# Side-chain swaps in a nanobody designed against a glutaredoxin family protein

The target is a glutaredoxin family protein from Mycobacteriales, and the sequence used may be one domain of it. The site spans a helix, neighbouring strands and several loops, mixing small hydrophobic patches with acidic side chains.

Target sequence: MPEITVYGRPGCGQCLATTQHLTRRGVPHAYVDVSADPAGVEVVTSLGYQALPVVVAGDVHWSGYRHTRLQRLAEIHATCPDLAVLEPAAIDYLAGDPDA

Starting nanobody (VHH) sequence: QVQLVESGGGSVQAGGSLRLSCAASGNTFHIKTMGWFRQGPGKEREGVASIRRSYGTTYYTDSVKGRFTISQDNAKNTIYLQMNSLKPEDTAMYFCAGIPLARPRELSGAHVLYWGRGTQVTVSS

Predicted starting complex, target first:
């Protein structure tokens, strides 16, 4: 079971960009098509999001294509595959959003 | 449809032990963490313990550390809560929860995706 899940739908350019970024970086992840999996909509809604993609990585989650977060996620995952035990500094690093 | 079914509740004297079970059925792919919450009379539901399904990482609320042990059997999609040295304060309805996040440090109910129906634990003095 991969630690990282991307929730998306067909025709979503940001969803494709997100999965392509992770694939290029060699980061294992699951992709859930919410149009084909109603439980995927329940997850996205329970996390408070109304737009796709949604990425879930351990205790950190976000929506949209976030290039810098994906880069940081790949760096962190290479050294700590169990994202549930990240140190607070690593969580802050991952959750920061300099793309703003 | 995901269903969470708890069992193993009952009445016990203070100092006694109980073991709760929660079996998950249906498509559990979206559940990353399973856990136990409890609700005492007139109180808010509070987190007790959680276990990360992939790596088995566990977390406990302070009031149960050293007395309760959460564990899992992934082949049966089941988690357990071994409750030792029970106190009257542990009396509550215990609920199994399925959570879409890996939650190693906080036992918040804010993002629970699935709840069980609960099993009663009563500890008499």
């Amino acid at each position: 079971m991969p630690e990282i899940t991307v929730y998306g739908r067909p025709g979503c350019g940001q969803c494709l960009a997100t999965t392509q970024h992770l694939t290029r970086r060699g980061v294992p992840h699951a992709y859930v098509d919410v149009s084909a999996d109603p439980a995927g909509v329940e997850v996205v809604t329970s996390l408070g999001y109304q737009a796709l993609p949604v990425v879930v990585a351990g205790d950190v989650h976000w929506s949209g294509y976030r290039h810098t977060r994906l880069q940081r996620l790949a760096e962190i995952h290479a050294t700590c595959p169990d994202l549930a035990v990240l140190e607070p500094a690593a969580i802050d690093y991952l959750a920061g959003d300099p793309d703003a | 449809q995901v269903q969470l079914v708890e069992s193993g509740g009952g009445s016990v004297q203070a100092g006694g032990s109980l073991r709760l079970s929660c079996a998950a059925s249906g498509n559990t792919f979206h559940i990353k963490t399973m856990g136990w919450f409890r609700q005492g009379p007139g109180k808010e539901r509070e987190g007790v313990a959680s276990i990360r399904r992939s790596y088995g990482t566990t977390y406990y609320t302070d009031s149960v550390k050293g007395r309760f042990t959460i564990s899992q059997d992934n082949a049966k999609n089941t988690i357990y809560l071994q409750m030792n040295s029970l106190k009257p304060e542990d009396t509550a309805m215990y609920f199994c929860a399925g959570i879409p996040l890996a939650r190693p440090r906080e036992l918040s109910g804010a993002h629970v995706l699935y709840w069980g129906r609960g099993t009663q634990v009563t500890v008499s003095s």

All structures and outcomes here come from computational prediction, and none is measured in a laboratory. Residues are numbered sequentially along each chain, without an antibody numbering scheme. Every swap is in the binder, and each mutant is built on and compared with the best design so far.

## The CDR loops across the site

In the starting model, H30 of the binder's CDR1 hydrogen-bonds to target Y7 and D37, while R52 of CDR2 forms a salt bridge with target D82. CDR3 lies along the target helix at E42, V43, S46 and L47 and extends to target G58 and H61.

The first mutant combines F29L, Y55L and L101G, and it ranks far worse than the starting design. Originally, binder F29 rests on target V32, Y55 on target D82, and L101 on target L47 and H61. The mutant cannot be placed reliably on the target. Losing two aromatic rings and a leucine side chain plausibly removes too much packing surface, but no single swap can be blamed.

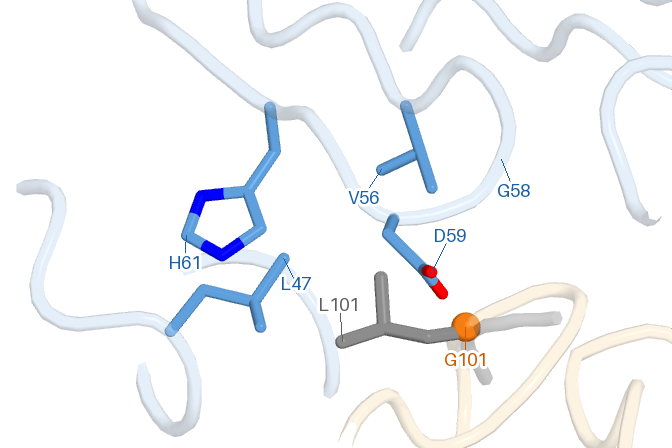
The L101G swap near target L47, G58 and H61, with the old side chain in gray, the new one in orange and target residues in blue. Here and below, any dashes link polar atoms that lie close in one sampled model; the description keeps to bonds found in a majority of the models.

With A110N, predicted affinity is about the same, and the swap is not kept. Neither alanine nor asparagine at this CDR3 position touches the target consistently, so the added amide appears to have no partner.

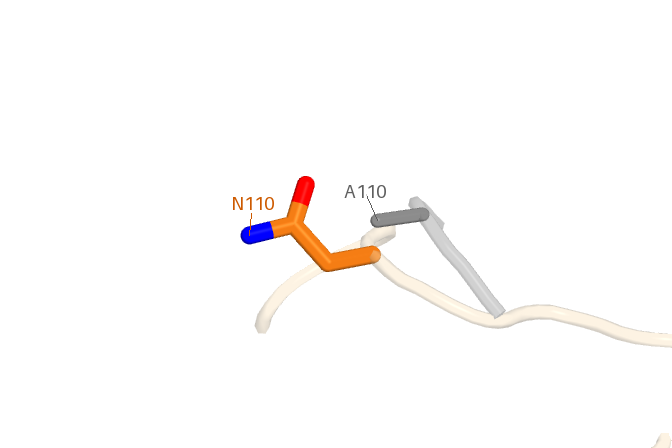
The A110N swap, with no target residue close enough to draw.

H30W gives a far poorer predicted binder. Besides making its hydrogen bonds, the CDR1 histidine nestles against target Y7, V32, A39 and V43, whereas the tryptophan mutant has no dependable binding geometry. The indole is probably too large for this niche and cannot reproduce the polar contacts of the imidazole.

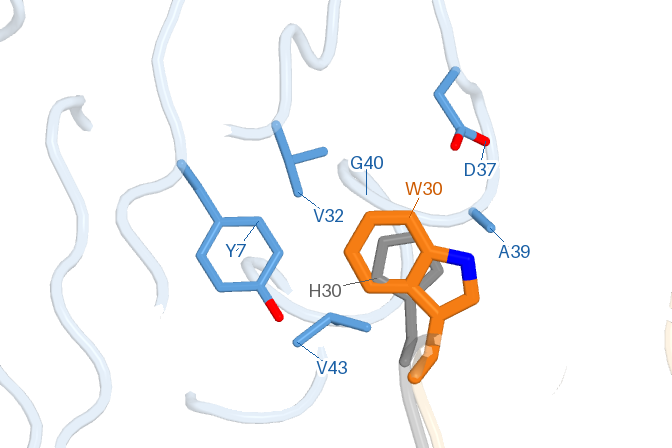
The H30W swap among target Y7, V32, D37, A39 and V43.

The CDR3 swap R105W is expected to hurt binding. Neither side chain holds a lasting contact with the target, and binder R103 even gains a backbone hydrogen bond to target D59, so the contacts do not explain the decline. Removing a positive charge near an acidic surface is one possible cause.

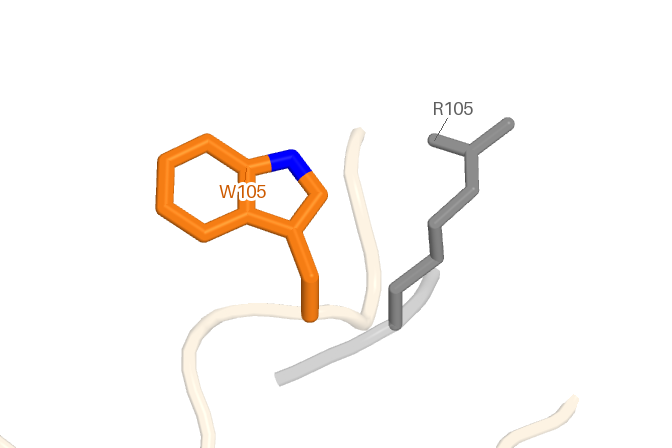
The R105W swap, with the old binder laid onto the new pose and no target residue close enough to draw.

Back in CDR1, H30R ranks far lower. Arginine could in principle pair with target D37, yet the prediction finds no convincing complex to replace the one in which histidine bonds to target Y7 and D37. Together with H30W, this suggests that compact shape matters more here than aromatic area or positive charge. The starting design remains the best so far.

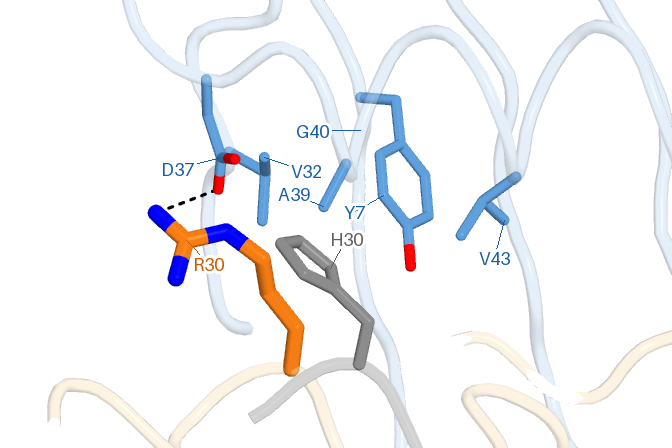
The H30R swap among target Y7, V32, D37, A39 and V43.

## CDR3 along the target helix and the G58–D59 loop

L113T ranks better and is carried forward. The binder's leucine lies against target E42 and V43. Threonine keeps both contacts and adds packing and a hydrogen bond with target S46, so a small side chain bearing both a methyl and a hydroxyl seems to suit this partly polar helix face.

The interface also shifts elsewhere, which may contribute. Binder N27 gains a hydrogen bond to target D37, and binder H30 gains one to the backbone of target G40. Binder L101 and H111 lose contact with target L47, and H111 gives up its hydrogen bond to the backbone of target S46.

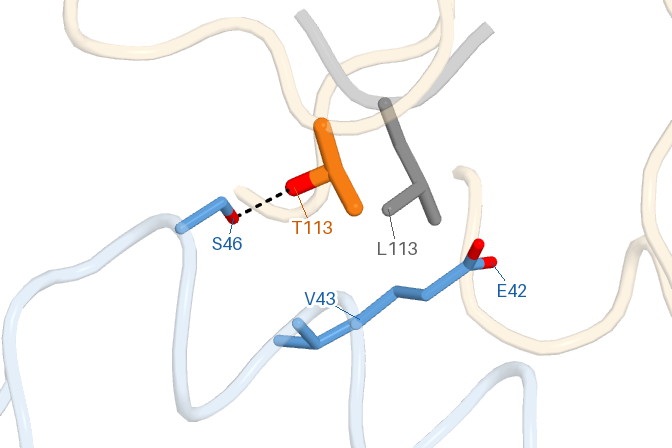
The L113T swap beside target E42, V43 and S46.

When Y55F, A102F and Y114L are made together, predicted affinity is far lower. In the best design so far, binder Y55 touches target D82, and binder A102 makes a backbone-to-backbone hydrogen bond with target G58. Binder Y114 hydrogen-bonds to the backbone of target A39 and leans on target E42. The mutant's placement is too uncertain to assign contacts. A phenyl ring at position 102 may obstruct the close approach of the backbones, although that swap is not tested alone.

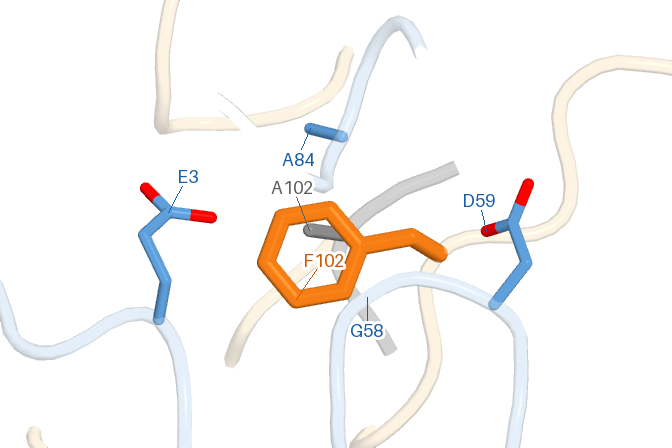
The A102F swap near target E3, G58, D59 and A84.

P100M ranks far worse. The binder's proline sits on target V43, and with methionine no reliable complex emerges. Since methionine is also hydrophobic, the proline probably supplies something more, such as a compact fit or a backbone restraint that shapes CDR3.

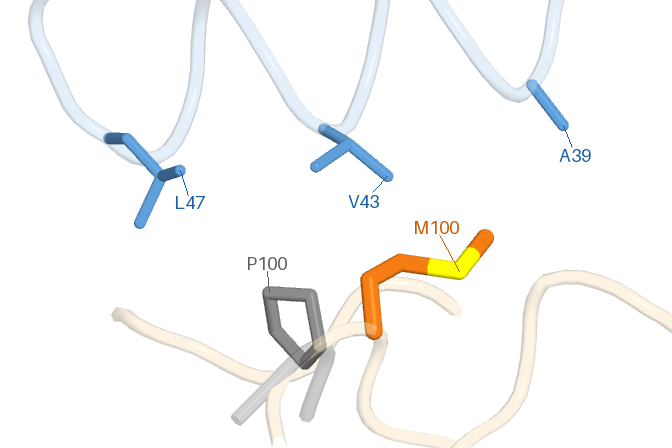
The P100M swap beside target A39, V43 and L47.

The Y114R mutant is a poorer predicted binder. Arginine forms a salt bridge with target E42, replacing the tyrosine's packing there and its hydrogen bond to target A39. Other CDR3 residues gain contacts with target S46, L47 and D59, but CDR1 loosens: binder N27 loses its hydrogen bond to target D37, and binder H30 loses its packing on that aspartate and its bond to target G40. The new charge pair apparently does not make up for the lost ring and CDR1 contacts.

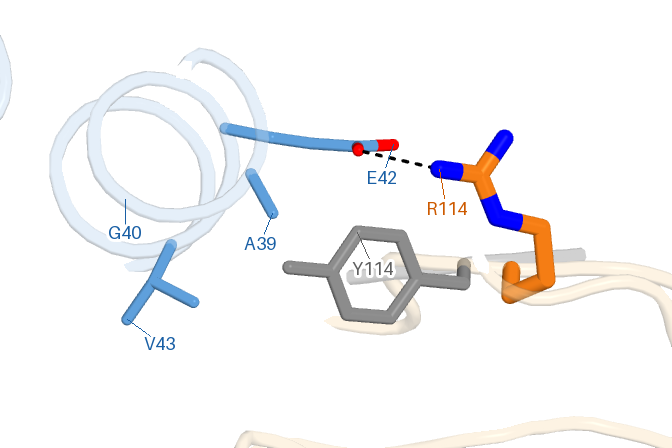
The Y114R swap beside target A39, G40, E42 and V43.

P100D is expected to hurt binding severely. The proline's contact with target V43 again gives way to a model with no trustworthy placement. Aspartate would bring a charge to a hydrophobic patch, but the similar result with methionine points to loss of the proline itself as the shared cause.

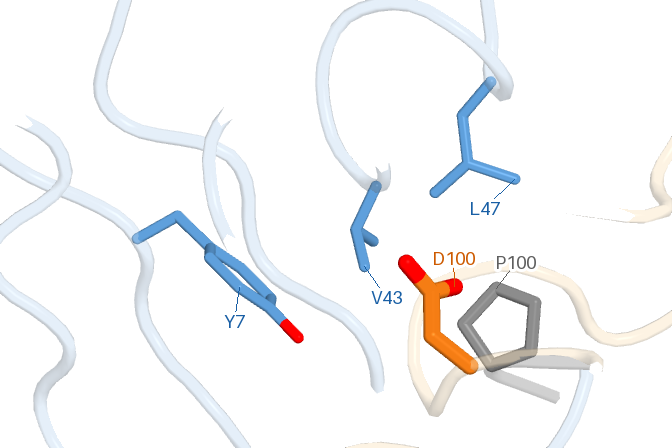
The P100D mutant laid onto the earlier design's pose, near target Y7, V43 and L47.

A mutant carrying Y55N, T113N and Y114L ranks far lower. Binder N55 only grazes target D82, where tyrosine packs. Binder N113 brushes target E42, V43 and S46 without the threonine's hydrogen bond, and L114 keeps none of the tyrosine's hold on the helix. CDR1 also loses hydrogen bonds to target D37 and G40 and its contact with target M1. All three edited positions lose contact, so their shares of the effect cannot be separated.

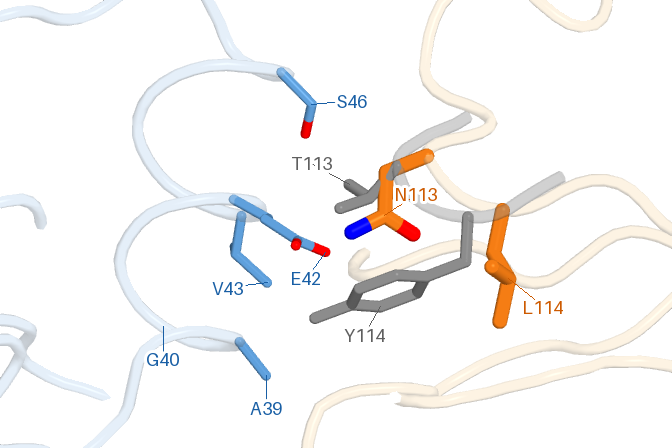
The T113N and Y114L swaps beside target A39, E42, V43 and S46.

For R103P, predicted affinity is much lower. The binder's arginine lies against target D59, while the proline mutant settles into no credible arrangement. Proline removes a positive charge beside an acidic residue, and it may also distort the backbone next to the hydrogen bond between binder A102 and target G58.

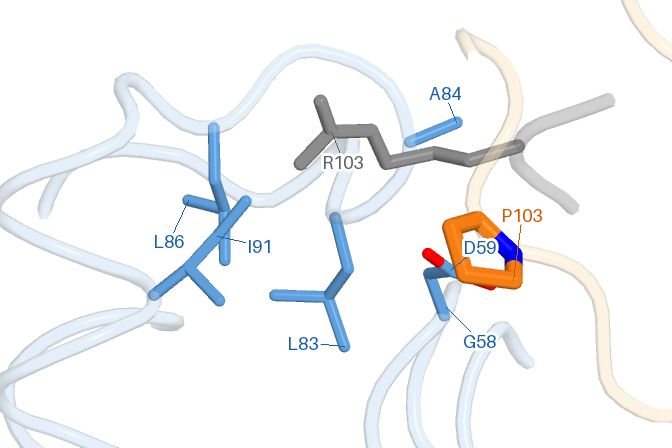
The R103P mutant laid onto the earlier design's pose, near target G58, D59, L83 and A84.

Y114F yields a better predicted binder and joins L113T in the best design so far. Removing the hydroxyl ends the hydrogen bond to the backbone of target A39, but the ring now packs against target A39 and V43 as well as E42. Binder F29 gains contact with target T5, while binder H30 lets go of target G40 and binder K32 no longer packs against target M1. Given the arginine result, broad nonpolar contact appears to be worth more at position 114 than a polar bond.

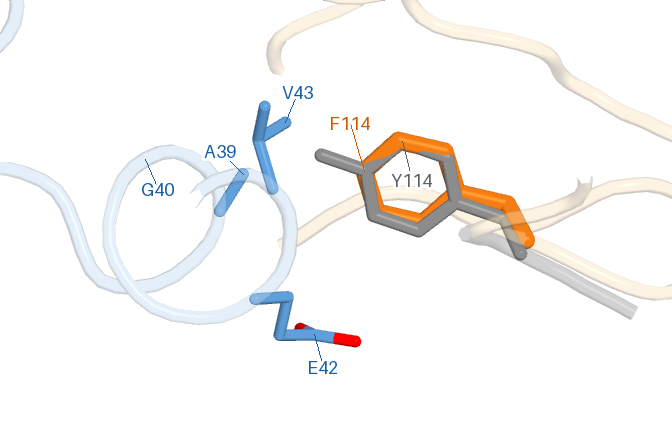
The Y114F swap beside target A39, G40, E42 and V43.

## CDR1 and CDR3 between the target strands and helix

Together, N27R, F29W and R105S rank far worse. Binder R27 turns the asparagine's hydrogen bond with target D37 into a salt bridge. However, where F29 packs against target T5, A30 and V32, tryptophan only skims target M1 and D37. Position 105 has marginal contact with target D59 both before and after. Binder H30 loses its hydrogen bond to target Y7, and binder K32 gains one to target T5. A poor fit of the larger ring on the strands is a plausible cause, though no mutant isolates it.

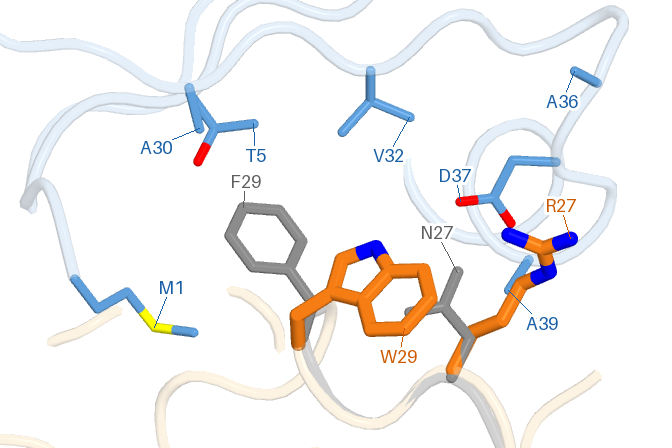
The F29W and N27R swaps near target M1, T5, A30, V32 and D37.

The combination of P100R, P104I and F114Y is a far poorer predicted binder. Beforehand, binder P100 and F114 both rest on the target helix, and P104 has no persistent contact. Afterwards, the binder has no well-defined position. Tyrosine at 114 supports a complex in earlier designs, so P100R is a natural suspect given the other swaps at that position, but P104I may contribute.

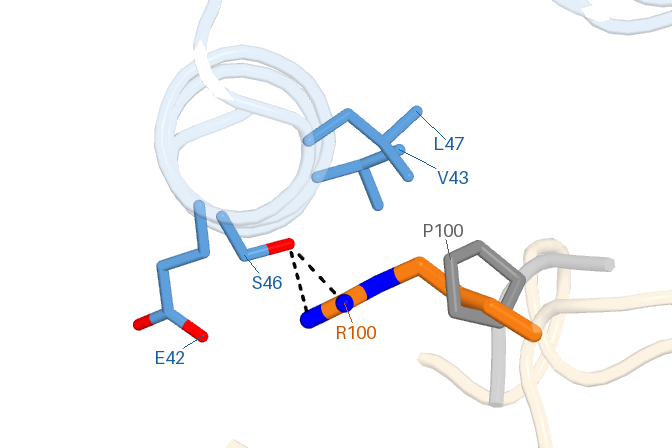
The P100R swap beside target E42, V43, S46 and L47.

F114P lowers predicted affinity sharply. The phenylalanine covers target A39, E42 and V43, and without it the complex cannot be modelled with confidence. Proline lacks the reach of the aromatic side chain and may also bend the backbone at the end of CDR3.

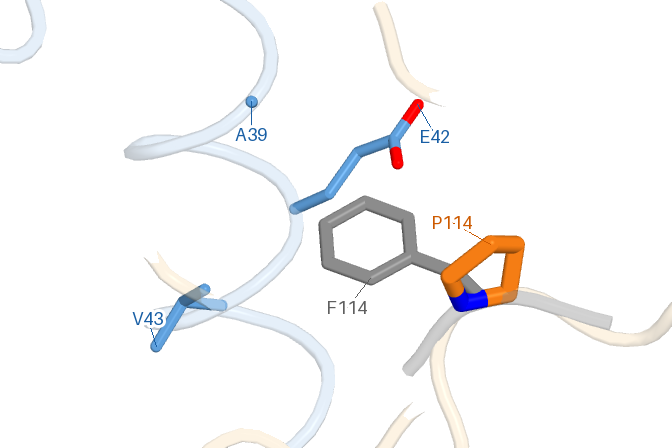
The F114P swap beside target A39, E42 and V43.

S108T leaves the ranking essentially unchanged, and the best design so far stays as it is. Neither serine nor threonine at this CDR3 position engages the target steadily, which fits the neutral result.

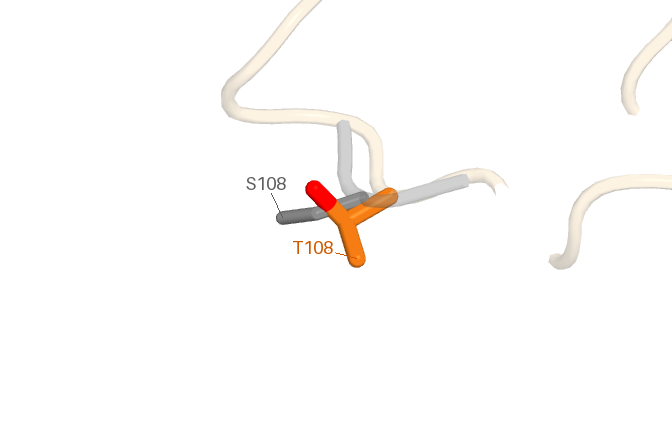
The S108T swap, with no target residue close enough to draw.

The mutant combining K32R, I99T and S108T ranks higher, and all three swaps are kept. In CDR1, lysine 32 scarcely reaches target T5. Arginine hydrogen-bonds to that threonine and to the backbone of target P2, and it lies against target M1. Binder positions 99 and 108 have no stable target contact before or after. Elsewhere, binder F29 gains contact with target M1 and binder P104 with target A84, while binder R52 loses a salt bridge to target E3.

The guanidinium group can donate several hydrogen bonds at once, which makes K32R a plausible source of the gain. S108T is neutral alone, but an indirect effect of I99T cannot be excluded.

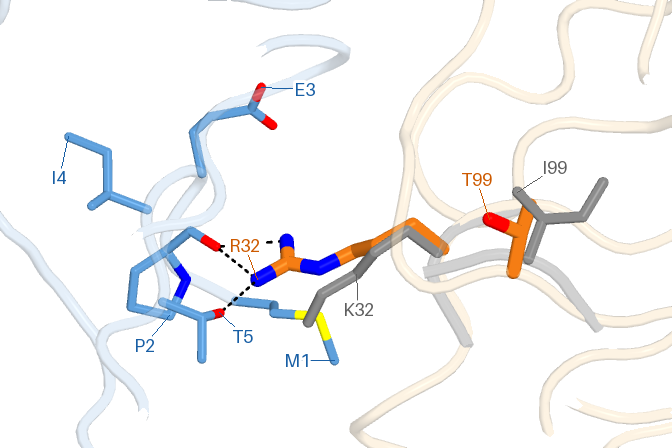
The K32R and I99T swaps near target M1, P2, E3, I4 and T5.

## The whole interface

The best design overall carries K32R, I99T, S108T, L113T and Y114F. It ranks far better than the starting design, and its interface is predicted with confidence.

Final nanobody sequence: QVQLVESGGGSVQAGGSLRLSCAASGNTFHIRTMGWFRQGPGKEREGVASIRRSYGTTYYTDSVKGRFTISQDNAKNTIYLQMNSLKPEDTAMYFCAGTPLARPRELTGAHVTFWGRGTQVTVSS

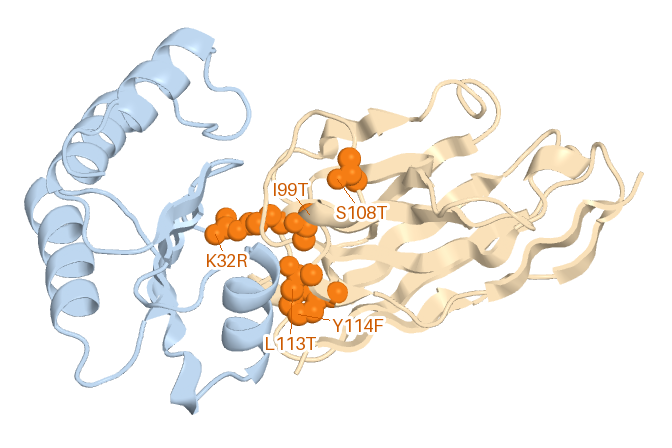
The final complex, with the target in pale blue, the binder in pale orange and side chains that differ from the start as orange spheres.

Along the target helix, the predictions favor a close fit from CDR3. This means proline at binder position 100 against target V43, threonine at 113 to hydrogen-bond with target S46, and phenylalanine at 114 across target A39, E42 and V43. In CDR1, they favor a compact histidine at 30, which shares target D37 as a hydrogen-bond partner with binder N27. Phenylalanine at 29 and arginine at 32 suit the target's strands and N terminus, although the evidence for both comes from combined swaps.

At the acidic loops, the best model pairs binder R52 with target D82 and binder R103 and R105 with target D59. Nearby, binder Y55 rests on target D82, binder L101 covers target L47 and H61, and the small binder A102 meets the backbone of target G58.

The predictions disfavor larger side chains at binder position 30, replacement of the proline at 100, new prolines at 103 or 114, and tryptophan at 105. They also argue against trading packing for charge, as with arginine at 114. On this acidic target they favor positive side chains at the loops, provided the compact and aromatic contacts on the helix and strands stay intact.